# Substitutions in a minibinder against a KOW domain-containing protein

The binding site on this KOW domain-containing protein from an Acidobacteriota bacterium poses a mixed chemical problem. Nonpolar side chains on its strands and helices lie close to charged residues and exposed loop backbone. A binder has to cover the oily surface while compensating any polar groups that it takes out of water.

Target sequence: MPILKREPDAFPESIFEMTSPWWVAHLRSRQEKVLARYLRDHQIPFYLPQMEKRIRRSGRTFVSYLPLFAGYVFFRGSRDERLRALKSDVIVNILEPSDQAEIAQELNQLHRLQLTDAQLKPHPFIEPGDTVLITEGAFEGYRGVVVKEKGTMRLIVSVSLIRQSVALEIDRESIRPTATRPRVR

The starting design was a helical minibinder of 93 residues: ELSKEEYANISVKELFDYLEKLSKEYGEKEFKAKSFKIASNLAENMSEERLEEFFEELSEKVYETKNDKLWSGGAIIYILIRMYLAQQKKKRQ

The two are predicted to dock like this:
């Protein structure tokens, strides 16, 4: 079965502003886009964060979009929507977040990082105790850490319930001065 | 600590003078934590128009900064402001 390509990571884009409970679908790898199609067809809001991967095959380069968290799809809804999602027959189990505010904030900050067009990559899980929490202001509730690994600075954020993290690489060359770039008119 | 008015009007040069002071006063973990808070205060108190100009100057300053500890503070502020501005552009769509 062909996997749907170029689907938006979030359906609808307003999912981060909703008040219904988050649920985390755990499923077998490579079933994430199958579930996303099912959820879309049943009007169940979902978030499937993806990363870009360039694949060379038969002398050609293809751009593919892979789940950032293999085997996980995030969705919102009542218990009725949860039951309807289970009828997709691809879900191994559904994780119920004990702290809805925490997962909502974690997914919101991940979404905001994706808006920078920077590539996020999987990173070994960083415990919340090893991160900085912002307690007020424009980033209130944001939690993450910047570390230096192998000569590169990385901003690392986590989704605690699934014990997975992602990193954005920050190095000197990726911060290019505006004065040295061609101007876009 | 800087006041809300000071955050609203601070130049990139003044920001880095402040970061240098903090880098000497605090260990690496606490310095990074304060850099996160500084980013939040800049985003909250600086007008979006000024913040966009500030961000361009910030990127130049971070790029040229050679001290690793000072650079880490600047890099934290850079990526958080970049994230904030990207979200503000999305809201305008």
């Amino acid at each position: 079965m062909p996997i749907l390509k170029r689907e938006p990571d979030a359906f609808p884009e307003s999912i981060f502003e909703m008040t219904s409970p988050w649920w985390v679908a755990h499923l077998r790898s490579r079933q994430e886009k199958v579930l996303a199609r099912y959820l879309r067809d049943h009007q169940i809001p979902f978030y499937l964060p993806q990363m870009e991967k360039r694949i060379r095959r038969s002398g050609r380069t293809f751009v593919s979009y892979l789940p950032l968290f293999a085997g996980y799809v995030f969705f919102r809804g009542s218990r009725d929507e949860r039951l309807r999602a289970l009828k997709s027959d691809v879900i191994v189990n559904i994780l119920e977040p004990s702290d809805q505010a925490e997962i909502a904030q974690e997914l919101n900050q991940l979404h905001r990082l994706q808006l920078t067009d920077a590539q996020l990559k999987p990173h070994p899980f960083i415990e919340p105790g090893d991160t900085v929490l912002i307690t007020e202001g424009a980033f209130e509730g944001y939690r993450g850490v910047v570390v230096k690994e192998k000569g590169t600075m990385r901003l690392i954020v986590s989704v605690s319930l699934i014990r997975q993290s992602v990193a954005l690489e920050i190095d000197r060359e990726s911060i290019r001065p505006t004065a040295t770039r061609p101007r876009v008119r | 600590e800087l006041s809300k008015e000071e955050y609203a009007n601070i130049s990139v040069k003044e920001l880095f003078d402040y970061l240098e002071k903090l880098s000497k006063e605090y260990g690496e973990k606490e310095f990074k934590a304060k850099s996160f808070k500084i980013a939040s205060n800049l985003a909250e108190n600086m007008s979006e128009e000024r913040l966009e100009e500030f961000f361009e100057e910030l990127s130049e300053k971070v790029y040229e900064t050679k001290n690793d500890k000072l650079w880490s503070g600047g890099a934290i502020i850079y990526i958080l402001i970049r994230m904030y501005l990207a979200q503000q552009k999305k809201k305008r769509q």

All structures and binding outcomes described here were computed rather than measured. Every substitution was made in the binder, and each mutant was built on the best design so far and compared with it.

## Helix 5 against the target's strands and helices

I79→S, in binder helix 5, was expected to lower affinity for the target sharply. The isoleucine had rested against target L155, L168 and I170, a nonpolar patch on the strands, and the mutant could not be placed on the target with confidence. Serine is small and polar, so it probably left the patch poorly covered. The starting design was kept.

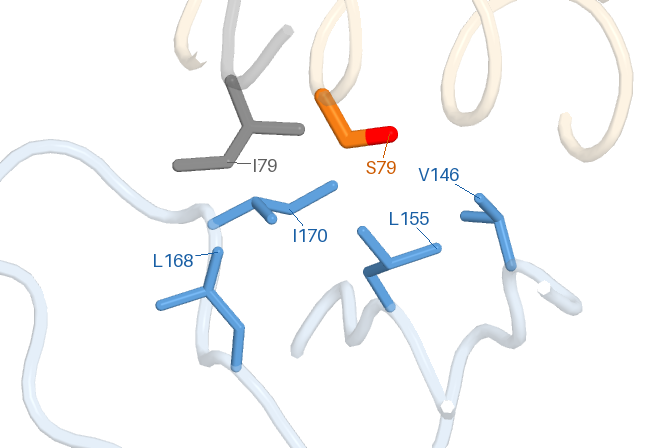
I79→S near target V146, L155, L168 and I170, with the old side chain in gray, the new one in orange and target residues in blue. The close-ups each come from a single predicted structure, whose polar contacts are dashed; the text goes by what most predictions agree on, which may be fewer bonds.

Next to the best design so far, the R82→S mutant was predicted to bind worse. R82, about a turn further along helix 5, had lain against target T116 and hydrogen-bonded to its backbone. Serine only grazed T116, presumably being too short to do either job. A new contact between binder A39 and target F139 did not make up the difference, and R82 stayed.

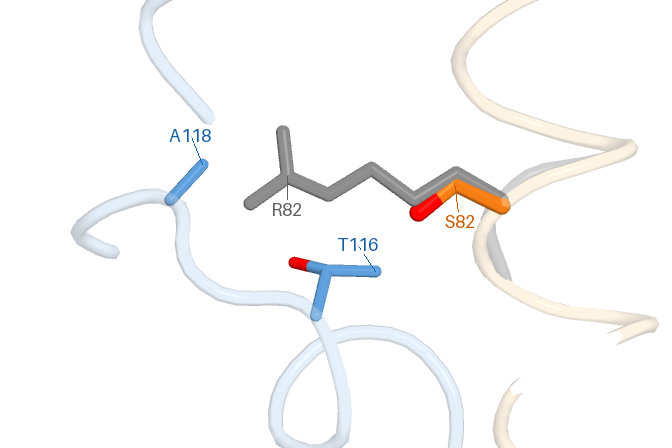
R82→S beside target T116 and A118.

The next substitution modeled was I79→Q, and it appeared to impair binding severely. No reliable bound arrangement emerged. Glutamine is much closer to isoleucine in bulk than serine is, which suggested that size alone was not enough: the hydrocarbon side chains of target L155, L168 and I170 offer an amide no hydrogen-bonding partner. The mutant was dropped.

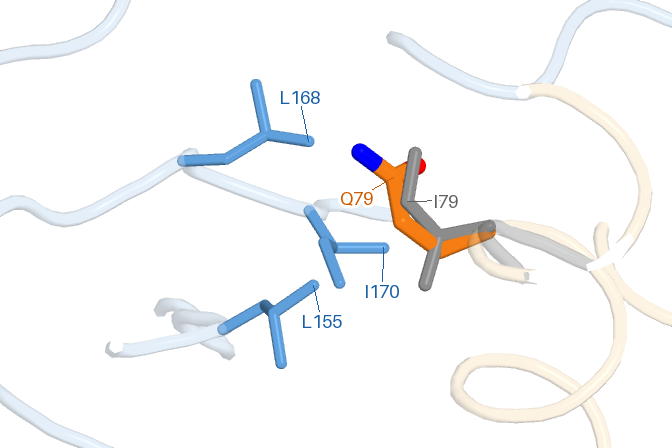
I79→Q laid onto the earlier design's pose, with target L155, L168 and I170.

I79→V was expected to leave affinity essentially intact. Valine, one carbon smaller, still met target L168 and I170 but no longer reached L155. Elsewhere, the backbone of binder Y63 gained a hydrogen bond to target R172, and binder E44 lost touch with target G137. The patch seemed to tolerate a slightly smaller side chain that remained branched and nonpolar. With no clear gain, I79 was retained.

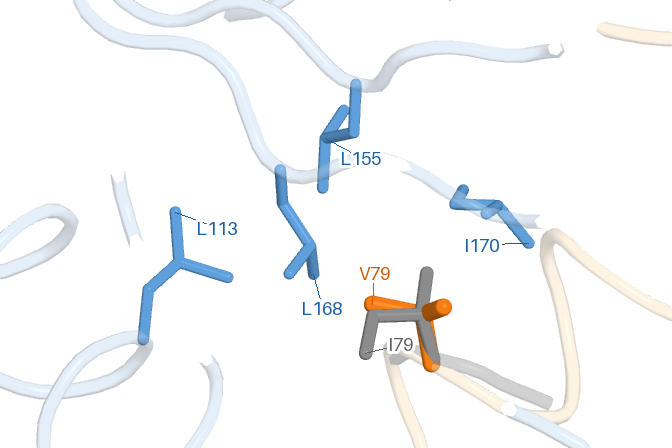
I79→V among target L113, L155, L168 and I170.

## The target loop around F139 and the flanks of helix 5

Compared with the best design so far, S40→D gave weaker predicted binding. S40, in binder helix 3, had hydrogen-bonded to the backbone of target E136 and A138 while sitting against F139. The mutant's placement was uncertain. Aspartate's charged side chain cannot donate a hydrogen bond as a hydroxyl does, and it was probably costly to bury against this loop. Serine was kept.

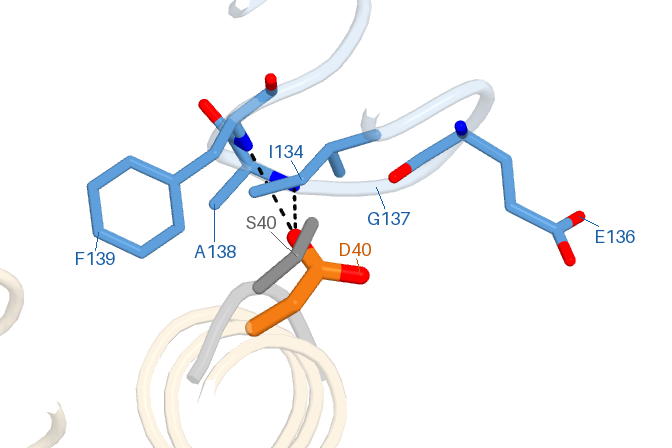
S40→D with target I134, E136, G137, A138 and F139.

When I76→L/M83→F was modeled, it appeared to weaken binding greatly, and no dependable complex was found. In helix 5, I76 had covered target V146, while M83 had nestled among target R112, L113, T116, F139 and Y142. Both replacements were nonpolar, which pointed to shape as the problem. A rigid ring may not fit where flexible methionine did, but the leucine could also have been responsible. Neither was carried forward.

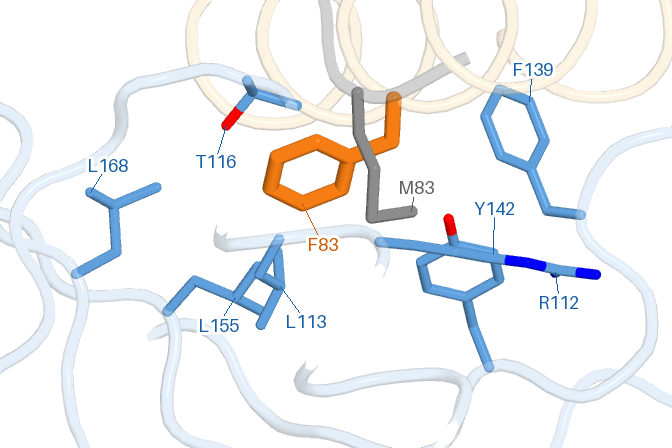
M83→F amid target R112, L113, T116, F139, Y142, L155 and L168.

Y78→L was expected to reduce affinity. The tyrosine, also on helix 5, had leaned on target I175, and the leucine mutant gave no trustworthy binding geometry. Leucine may have lacked the reach or the broad face of the aromatic ring, although there were no reliable new contacts to confirm this. Y78 remained.

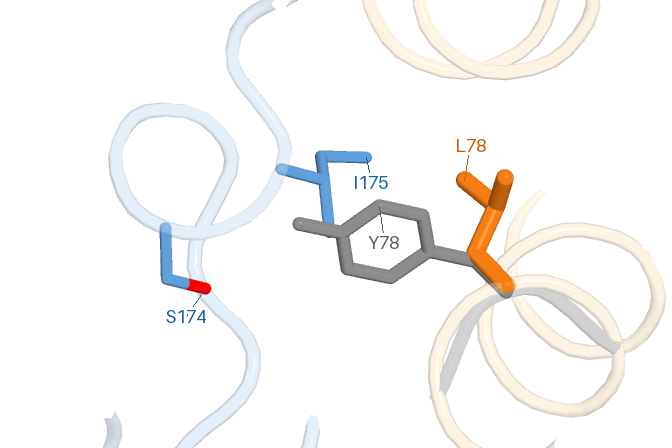
Y78→L next to target S174 and I175.

The A39→V/K90→Y mutant was predicted to bind about as well as the best design so far. In helix 3, valine settled against target F139, which alanine had only brushed. Near the end of helix 5, tyrosine traded the lysine's salt bridge with target E13 for a hydrogen bond to that residue's backbone, and touched target H111 as well as L115. However, binder A33 lost contact with target V132, and binder S40 lost its hydrogen bond to target A138. Gains and losses may have canceled, and the pair was not adopted.

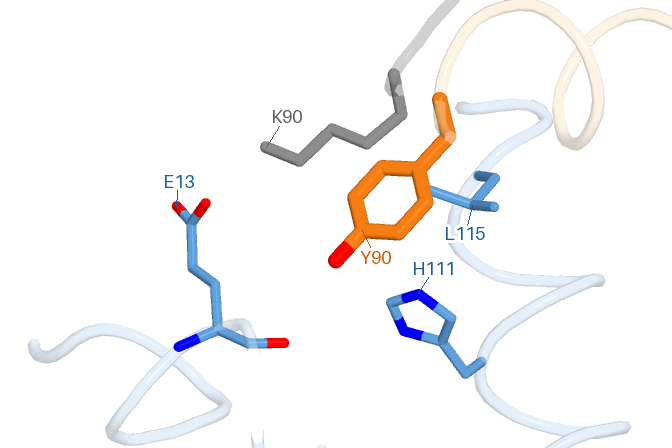
K90→Y with target E13, H111 and L115.

In the model, S40→K appeared to impair binding severely. The serine's hydrogen bonds to the target loop gave way to a complex that could not be confidently positioned. Since both a negative and a positive replacement had fared badly, the sign of the charge was unlikely to be the main issue. More probably, this spot suited a small, neutral hydrogen-bonding group. S40 again stayed.

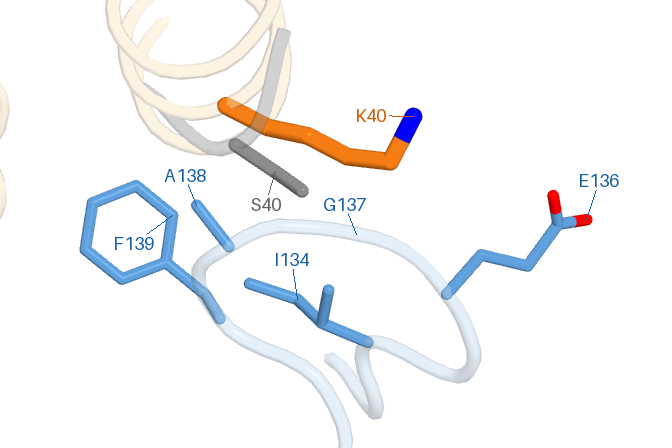
S40→K beside target I134 and the loop from E136 to F139.

E44→A, a turn beyond S40 on helix 3, was expected to raise affinity. Glutamate had touched target G137, whereas alanine lay against both G137 and A138. Binder K37 also came to rest against its salt-bridge partner, target E136. A methyl group plausibly let the helix sit more snugly on the loop, and removing a negative charge near target E136 and E140 may have helped. This mutant became the best design so far.

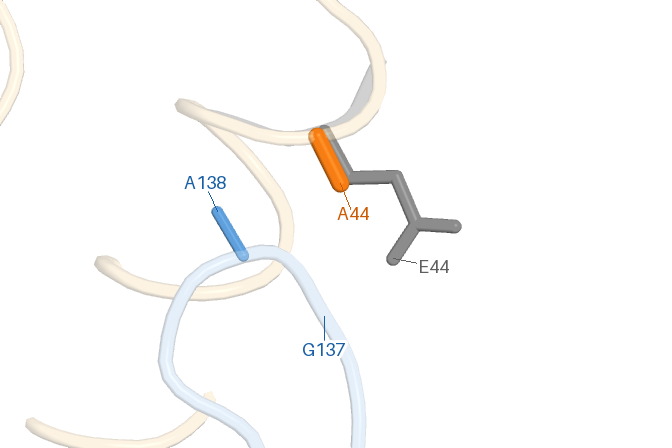
E44→A against target G137 and A138.

## The charged edges around target K148 and E136

Relative to the design carrying A44, the A33→I/D68→Y mutant had poorer computed binding. Isoleucine in helix 3 touched target V132, just as alanine had. In helix 5, D68 had formed salt bridges with target K148 and R172, while tyrosine merely lay against K148. Binder K90 gained packing against target E13, but binder K37 and N41 lost contacts with target E136, including the K37 salt bridge. Lost charge pairing was a likely cause, though the substitutions could not be judged separately. Both were discarded.

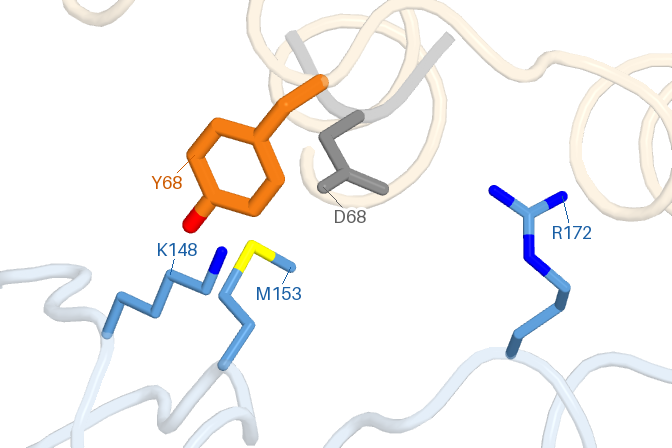
D68→Y near target K148, M153 and R172.

Modeled next was E60→M/S72→D, which appeared to enhance binding. Methionine in helix 4 kept the contact that glutamate had made with target P177. Aspartate in helix 5 kept the serine's contact with target M153 and added packing and a salt bridge with target K148, which binder D68 no longer paired with. Binder F36 also reached target G144. The gain could have come from a nonpolar neighbor for the proline, a better-placed partner for the lysine, or both. The pair joined A44 in the best design so far.

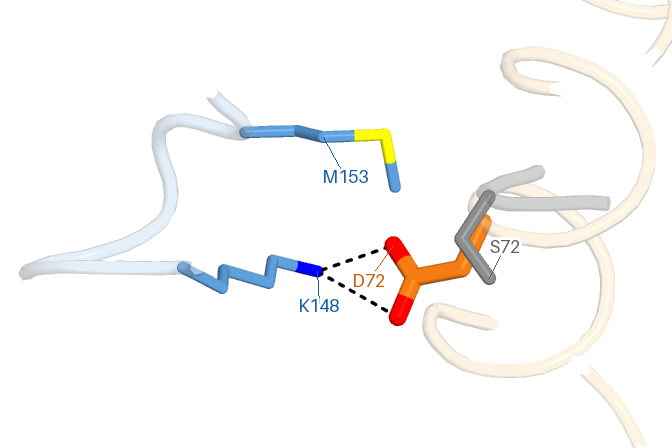
S72→D with target K148 and M153.

K32→N, in helix 3, was expected to lower affinity substantially. In the best design so far, the lysine had only skimmed target V146, and asparagine made no lasting contact, so the local change explained little. Further along the helix, binder K37 lost its packing and salt bridge with target E136, and binder S40 came away from target G137, while binder F36 gained target Y142. The substitution may have shifted how helix 3 sat on the loop. K32 was kept.

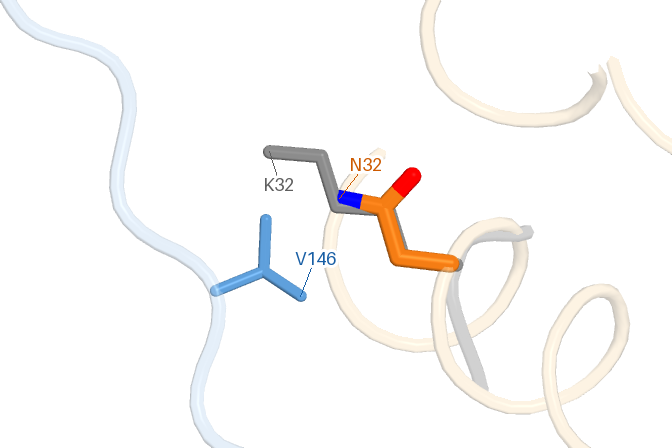
K32→N near target V146.

Against the best design so far, K37→V/N41→R was predicted to bind less well. Both original helix 3 residues had lain against target E136, K37 forming a salt bridge and N41 a hydrogen bond. Arginine took over the salt bridge, but valine had no consistent contact, and binder M83 lost target Y142. A lone arginine apparently did not replace the shared hold on the glutamate, and the original pair was retained.

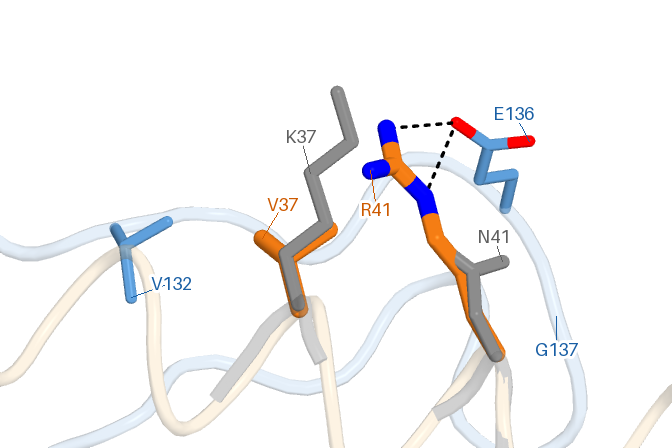
K37→V/N41→R with target V132, E136 and G137.

## Helix 4 and the target segment from R172 to P177

The modeled pair Y63→W/I79→F appeared to impair binding greatly. Y63, in helix 4, had lain along target R172, R176 and P177. Tryptophan kept those contacts and the backbone hydrogen bond to R172, and added target E173, but lost the hydrogen bond to R176. Phenylalanine at binder position 79 touched only target I170, giving up L155 and L168, and binder F36 lost target V132 and G144. The ring may have fitted the aliphatic patch poorly, but its effect was not separable from the tryptophan's. The mutant was set aside.

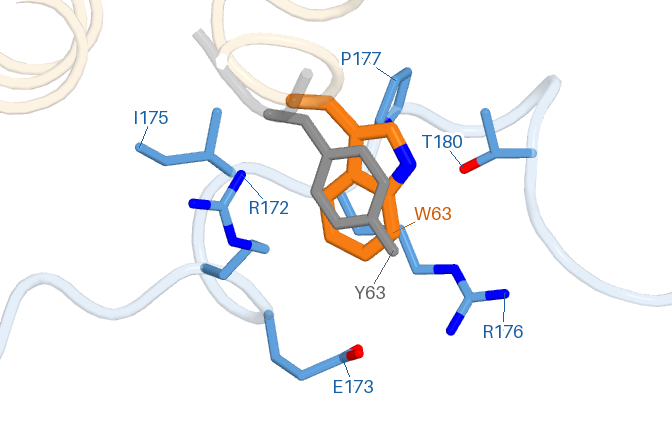
Y63→W among target R172, E173, I175, R176, P177 and T180.

M60→L was expected to cause a large drop in affinity. Leucine touched target P177 as methionine had, and elsewhere target Y142 exchanged a contact with binder M83 for one with binder F36. These contacts did not explain the size of the loss. Nonpolar character alone seemed insufficient at this position, and M60 stayed.

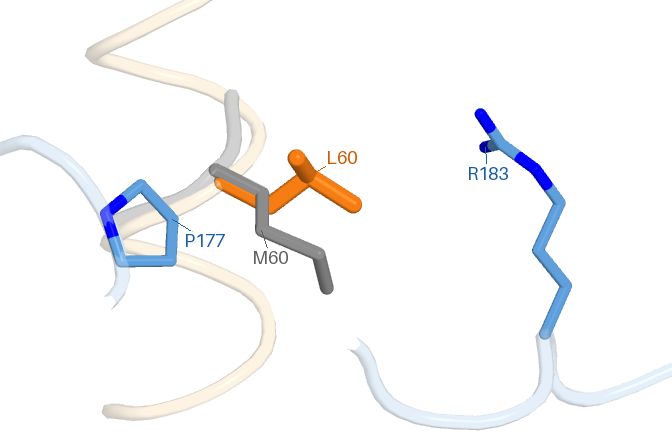
M60→L beside target P177 and R183.

Next to the best design so far, the Y63→W/A75→S mutant was predicted to bind far worse. Tryptophan again lost the hydrogen bond to target R176, this time adding a contact with I175. Serine in helix 5, like alanine, made only glancing contact with target M153, I170 and I175. Binder N41 let go of target E136, and binder F36 traded target G144 for Y142. Both tryptophan mutants were consistent with a role for the tyrosine hydroxyl, but neither isolated it, and a polar serine in nonpolar surroundings could also have been costly. Neither substitution was kept.

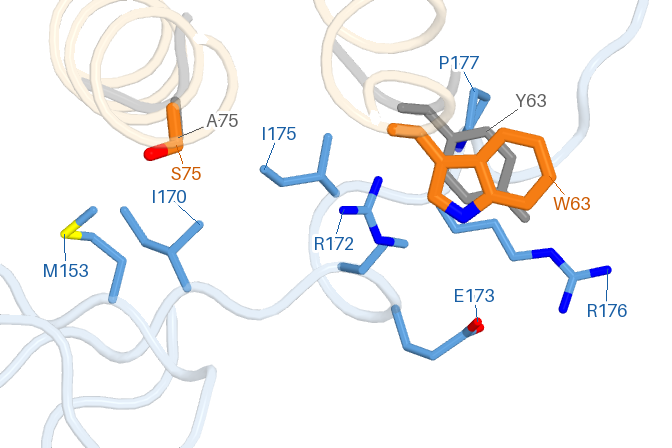
Y63→W/A75→S with target M153, I170, R172, E173, I175, R176 and P177.

## The interface as a whole

The best design overall carried E44→A/E60→M/S72→D. It was predicted to bind far better than the starting design, and its interface was modeled with confidence.

Final sequence: ELSKEEYANISVKELFDYLEKLSKEYGEKEFKAKSFKIASNLAANMSEERLEEFFEELSMKVYETKNDKLWDGGAIIYILIRMYLAQQKKKRQ

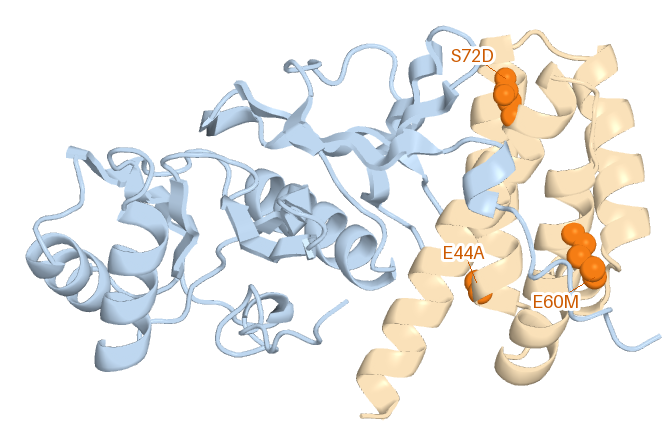
The final complex, with the target in pale blue, the binder in pale orange and the side chains that differ from the start as orange spheres.

The predictions favored a closely fitted nonpolar center, with isoleucine or valine at binder position 79 over target L168 and I170. Around it, binder F36, W71, I76 and M83 covered further nonpolar surface, though none was varied alone. Tyrosine was preferred to leucine at position 78, and the long arginine at 82 reached the backbone of target T116. Against the target loop from E136 to F139, small side chains were favored: serine at binder position 40 for backbone hydrogen bonds, and alanine at 44 for close packing.

At the edges, the favored design paired binder K37 and N41 with target E136, binder D72 with target K148, and binder Y63 with target R176. It also kept K32 and M60, whose importance exceeded what their contacts suggested. The predictions argued against polar side chains at position 79, charges at 40, asparagine at 32 and leucine at 60. Less certainly, because they were only tried alongside other substitutions, they also disfavored new or larger aromatic rings at binder positions 63, 68, 79 and 83.